The surface that the binder covers is a mostly helical patch, edged by loops, on a RidA family protein from Rhodobacterales. The binder is a helical miniprotein of 78 residues. Every structure and binding effect described here comes from computation, not measurement.

The target sequence, possibly one domain of the protein: MAQSIHVPGLQHTPPIPNAARVGPLLESGGIVGVDPATRQVPEDLAGQCAQMFANMRAILAAAGAEPSQVVKLTVWMVPGAGKEALDAEWLAMWPDAAQRPARQTFDGALKAPVRIQCAFTAWGGVKPHPTKVAAV

The starting binder: SEEEERERIKKLLVKFPEKVLEFLREKPSNVEDAYEIFAKVIVDFMLFLSGYGLGEEAAEAYRKIREAFYEFLEERER

Each variant makes two replacements in the current lead, the best binder so far, and is compared with it. The starting binder is the first lead, although it has no reliably predicted placement on the target.

The first variant combines K40→Y in helix 2 with G55→V in helix 3, and neither old residue has a known partner. Binding with this pair is predicted to worsen. The variant also lacks a settled placement, so contacts offer no explanation, and it is dropped.

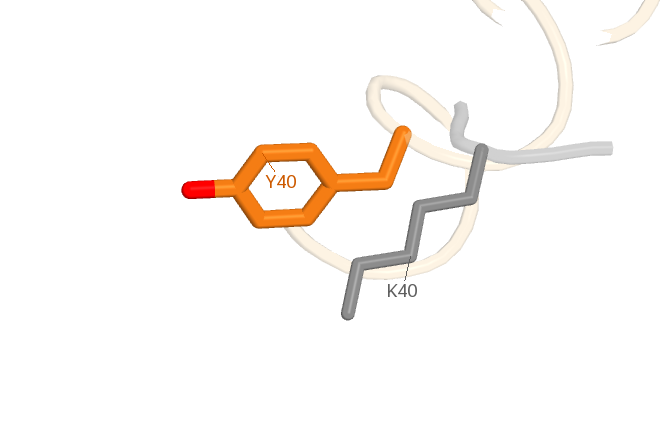
K40→Y, with no target residue near enough to draw; close-ups show old side chains in gray, new ones in orange and target residues in blue. Each close-up shows one of several predicted models, with close polar atoms joined by dashes; the description keeps to bonds found in a majority of the models.

Next come M46→D in helix 2 and Y70→W in helix 3, again without known partners. Predicted affinity after these replacements stands below that of the current lead. The placement remains uncertain and the cause unclear, so the starting binder stays.

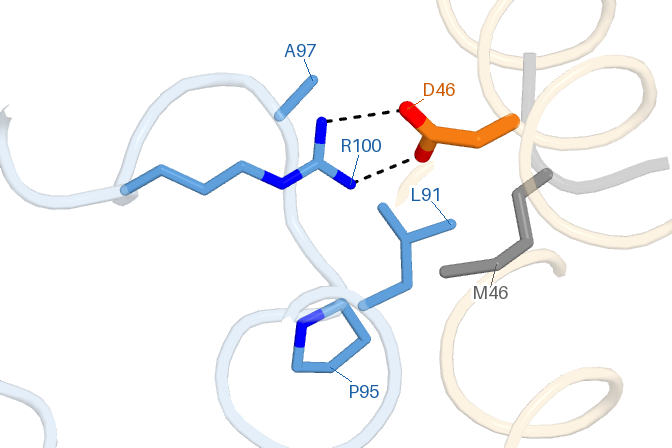
M46→D, with target residues L91, P95, A97 and R100.

G51→E in helix 2 is tried with R63→Y in helix 3, neither yet having an assignable contact. Were the binder to take on both, the predicted result would be a large improvement in binding. A definite placement emerges, with Y63 hydrogen bonding to the target's R57 and resting against its A92, while E51 has no lasting partner. Tyrosine plausibly suits this spot because it offers a ring and a hydroxyl without bringing positive charge toward R57, though the two replacements are not separated. This variant becomes the current lead.

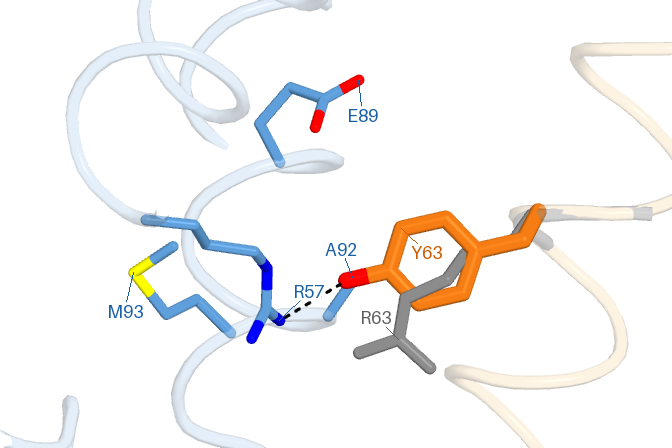
R63→Y, with target residues R57, E89, A92 and M93.

The next variant carries M46→Q and Y63→I. The old methionine lies against the target's A88, L91 and A92, and the tyrosine engages R57 and A92. For this pair, the model expects binding to fall sharply. The placement becomes uncertain, and the variant is discarded. Glutamine puts a polar amide on a nonpolar patch, and isoleucine cannot hydrogen bond to R57; either could be responsible.

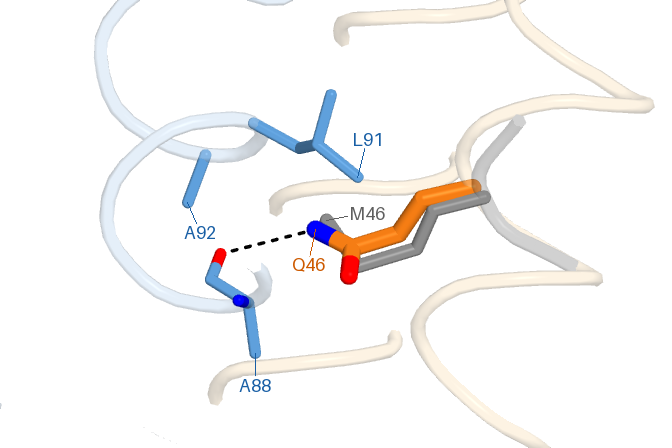
M46→Q, with target residues A88, L91 and A92.

K40→R alters a lysine that leans on the target's E84, and R66→M alters an arginine that touches A50 and forms a salt bridge with E89. In this mutant, predicted target binding is greatly diminished. No dependable placement survives, and the lead is unchanged. Losing the charge pair with E89 is a reasonable suspect, but the bulkier head group at position 40 may also matter.

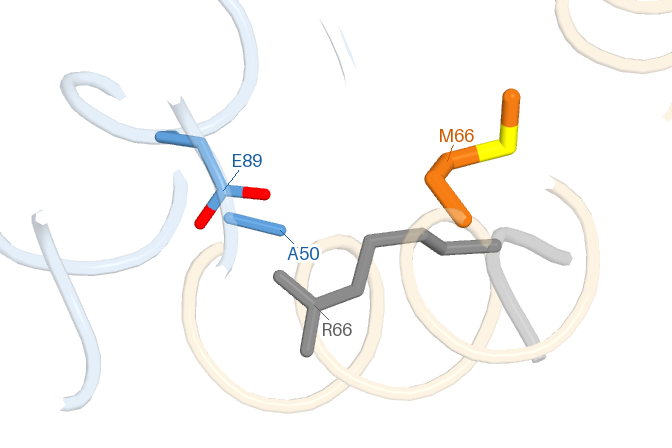
R66→M, with target residues A50 and E89.

Y35→K and A39→Y fall one turn apart on helix 2. The old tyrosine touches the target's A46 and A85, and the alanine only E84. Binding with these replacements is predicted to improve. K35 forms a salt bridge with the target's D44, and Y39 spreads across A46, E84, A85 and A88. Elsewhere, binder V43 gains contact with E84, while binder E32 loses its salt bridge to the target's R115. The pair seems to cooperate, with the new ring covering the vacated alanines and the lysine supplying a complementary charge. Both are carried forward.

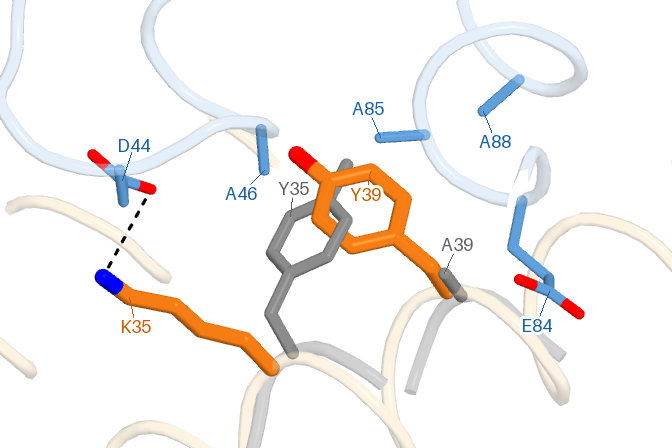
Y35→K and A39→Y, with target residues D44, A46, E84, A85 and A88.

Y62→H and Y63→D change neighbors on helix 3. Y62 covers the target's A88, E89 and A92 and hydrogen bonds to E89, while Y63 engages R57 and A92. Predicted affinity after these replacements stands far below that of the current lead. The variant has no trustworthy placement and is set aside. Aspartate might seem a natural partner for R57, but both new side chains are smaller and more polar, and probably cover the alanines poorly.

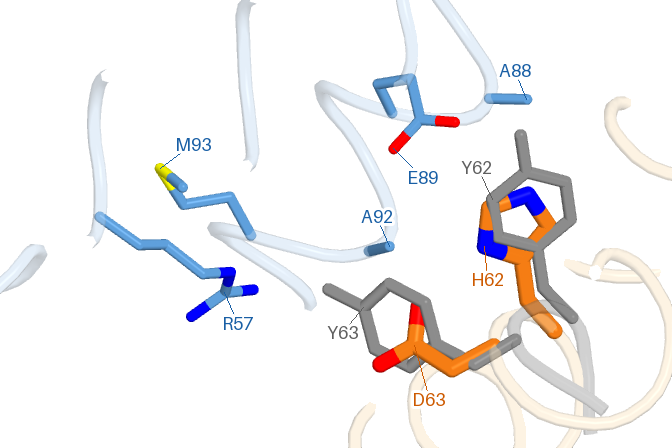
Y62→H and Y63→D, with target residues R57, A88, E89, A92 and M93.

K15→V changes a helix 1 residue with no regular target contact, and L47→E changes a helix 2 leucine that touches the target's L91. Were the binder to take on both, the predicted result would be essentially no change in binding. V15 stays free of the target, and E47 still reaches L91, perhaps through the nonpolar stem of its side chain. The lead stays.

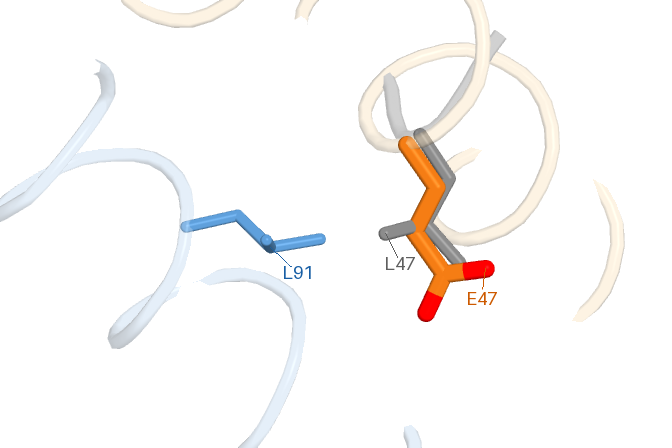
L47→E, with target residue L91.

P28→F, at a loop position without a partner, accompanies M46→L, where methionine spans the target's A88, L91 and A92. For these replacements, the model expects binding to hold. F28 finds no partner, and L46 keeps A88 and L91 but misses A92. Binder E56 also loses contact with the target's P95, and binder Y70 its hydrogen bond to D44. Leucine apparently preserves enough nonpolar contact, but the variant is not adopted.

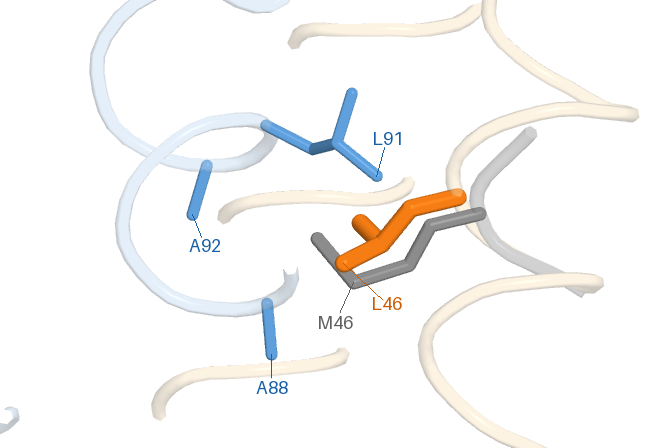
M46→L, with target residues A88, L91 and A92.

Y62→R and Y70→L replace two tyrosines, the first lying over the target's A88, E89 and A92, the second hydrogen bonding to D44. The mutant's predicted target binding is severely diminished. Its placement is no longer reliable, and it is dropped. The previous variant loses the D44 hydrogen bond without evident cost, so suspicion falls on position 62, where arginine may be a poor substitute for a ring despite the acidic E89 nearby.

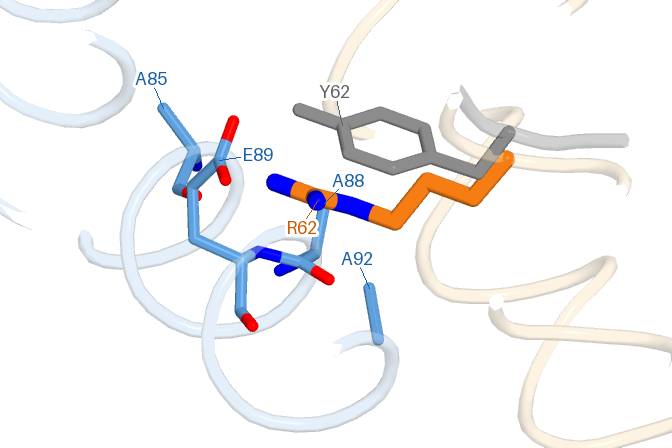
Y62→R, with target residues A85, A88, E89 and A92.

L47→E, at the contact with the target's L91, returns alongside V31→A, a helix 2 position with no steady partner. Binding with this pair is predicted to hold. E47 again touches L91 and A31 contacts nothing consistently, suggesting that position 47 does not require leucine. The lead remains as it is.

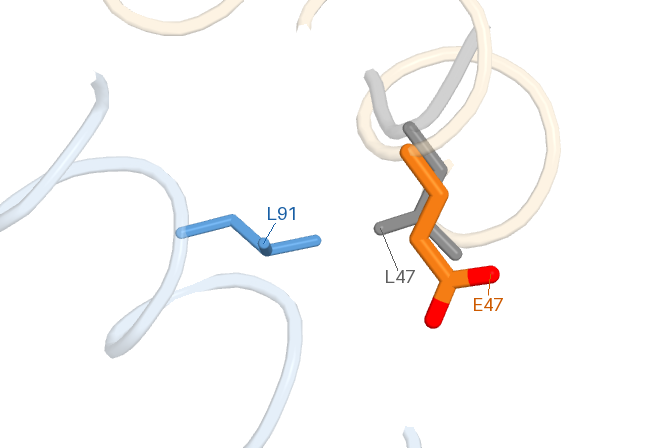
L47→E, with target residue L91.

K27→N in a loop and A68→Q in helix 3 both replace residues that make no persistent target contact. Predicted affinity after these replacements stands above that of the current lead. Neither new residue engages the target, so contacts do not explain the gain. Both pass into the new lead.

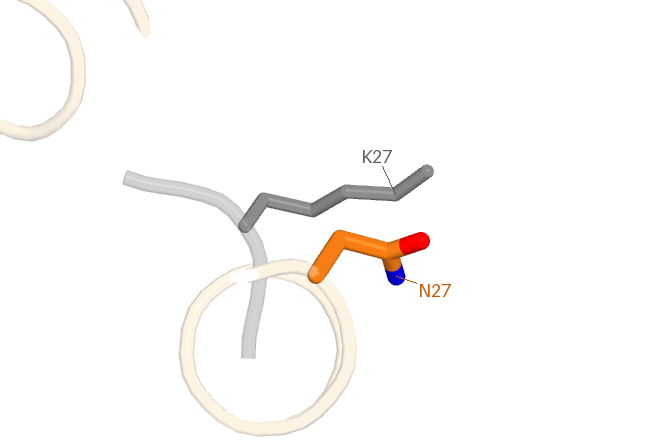
K27→N, with no target residue near enough to draw.

L47→E is now paired with Y70→N. The leucine touches the target's L91, and in this lead the tyrosine rests on A46 and hydrogen bonds to the backbone of G47. Were the binder to take on both, the expected result would be an improvement in binding. E47 retains L91, while N70 has no stable contact. Since L47→E appears in two neutral variants, the change at position 70 may be what helps, but it is not tested alone and the contacts give no reason for a gain. This becomes the current lead.

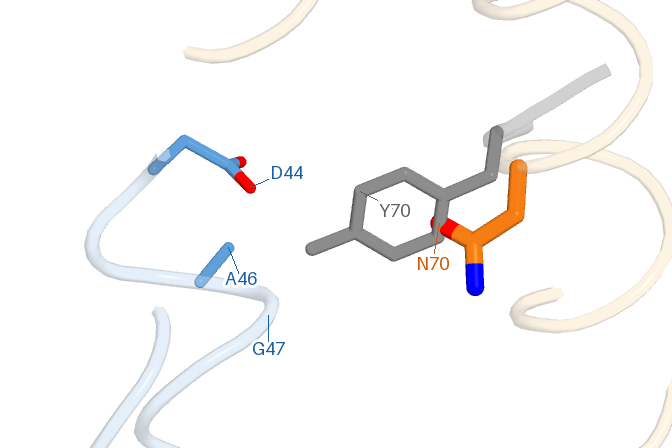
Y70→N, with target residues D44, A46 and G47.

M46→L, over the target's A88, L91 and A92, comes next with F69→A, a helix 3 position without a target partner. For this pair, the model expects binding to fall. L46 again misses A92, and A69 makes no lasting contact. Because M46→L is tolerated earlier, losing the phenylalanine may be the problem, perhaps by loosening the binder's own packing. The variant is left behind.

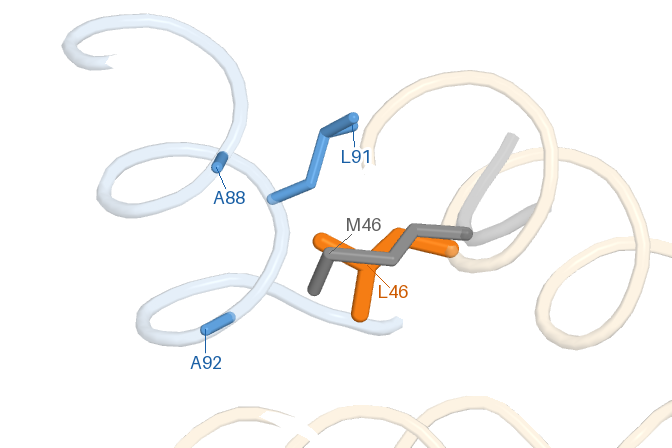
M46→L, with target residues A88, L91 and A92.

The same M46→L, on the same patch, is combined with E36→D, a helix 2 position lacking steady contact. In this mutant, predicted target binding is preserved. L46 touches A88 and L91, and D36 remains unengaged, supporting the idea that leucine is acceptable at position 46. The lead does not change.

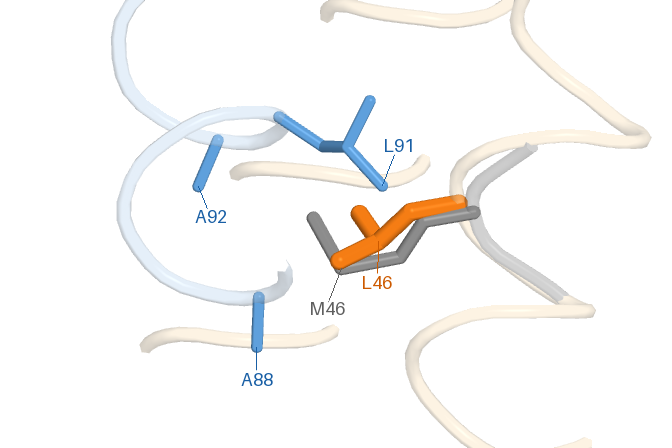
M46→L, with target residues A88, L91 and A92.

A34→E in helix 2 and K64→V in helix 3 involve no established target contacts. Binding with these replacements is predicted to worsen. The new residues make none either, so any explanation is indirect; valine, for example, favors helices less than lysine does. Neither replacement is kept.

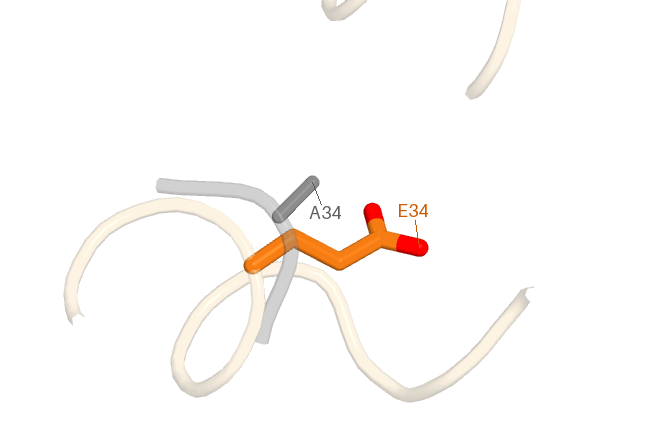
A34→E, with no target residue near enough to draw.

Y39→H changes the ring covering the target's A46, E84, A85 and A88, and Y62→F changes the one that covers A88, E89 and A92 and hydrogen bonds to E89. Predicted affinity after these replacements stands far below that of the current lead. H39 reaches only E84 and A85, while F62 keeps its packing but loses the hydrogen bond. Either the reduced coverage or the missing hydroxyl could account for the loss, and the variant is dropped.

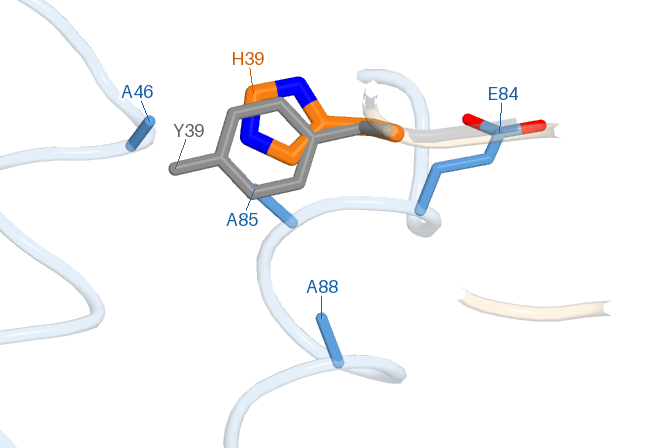
Y39→H, with target residues A46, E84, A85 and A88.

Y62→F, at that same contact around E89, is then paired with M46→L, on the target's A88, L91 and A92. Were the binder to take on both, the predicted result would be about the same binding. F62 keeps its packing and L46 retains A88 and L91. The hydroxyl at position 62 thus seems dispensable, which points to Y39→H as the likelier cause of the preceding loss. The lead stays.

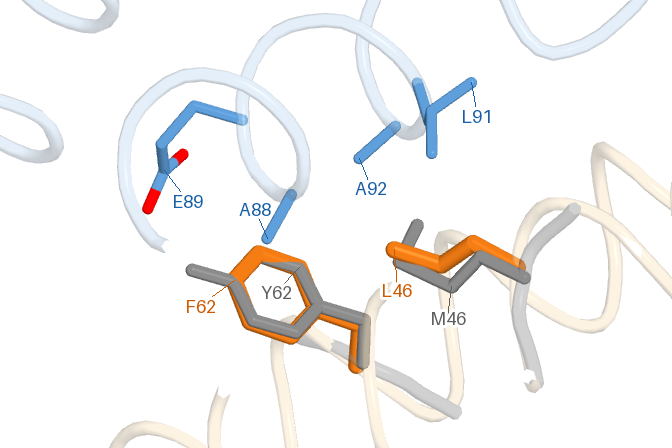
Y62→F and M46→L, with target residues A88, E89, L91 and A92.

The best design overall carries K27→N, Y35→K, A39→Y, L47→E, G51→E, R63→Y, A68→Q and Y70→N. It is predicted to bind far better than the starting binder, with a confidently modelled interface.

Its sequence: SEEEERERIKKLLVKFPEKVLEFLRENPSNVEDAKEIFYKVIVDFMEFLSEYGLGEEAAEAYYKIREQFNEFLEERER

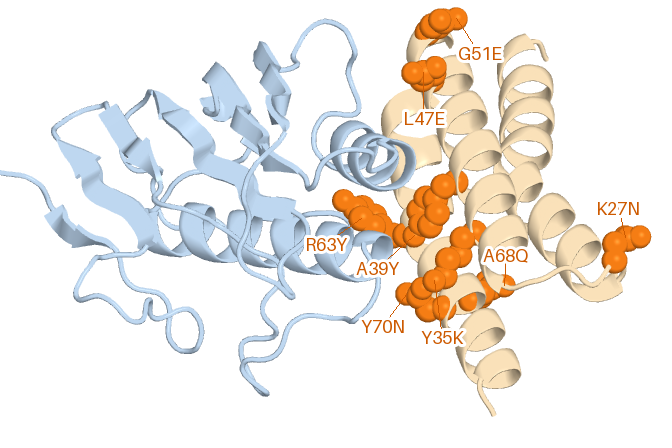
The final complex, with the target in pale blue, the binder in pale orange and side chains that differ from the start as orange spheres.

The predictions favor a binder whose helices 2 and 3 cover the target's helix from E84 to A92, where small alanines leave room for large side chains. They favor tyrosine at binder position 39, tyrosine or phenylalanine at 62, and methionine or leucine at 46. Binder V43 and A59 fill in the nonpolar contact, K40 leans on E84, and position 47 accepts leucine or glutamate against L91.

Around this center, the favored design matches the target's polar groups: binder K35 pairs with D44, R66 pairs with E89, and Y63 hydrogen bonds to R57 while touching A92 and V136. Binder S50 hydrogen bonds to the target's R100 and the backbone of P95, and E56 rests on P95, though neither position is varied. No target contact seems necessary at position 70.

Bearing in mind that every replacement is tested in a pair, the predictions argue against shrinking the ring at 39, giving up the six-membered rings at 62 and 63, placing polar groups at 46 or removing the charge at 66. They also counsel care away from the interface, where replacements can shift predicted binding in either direction.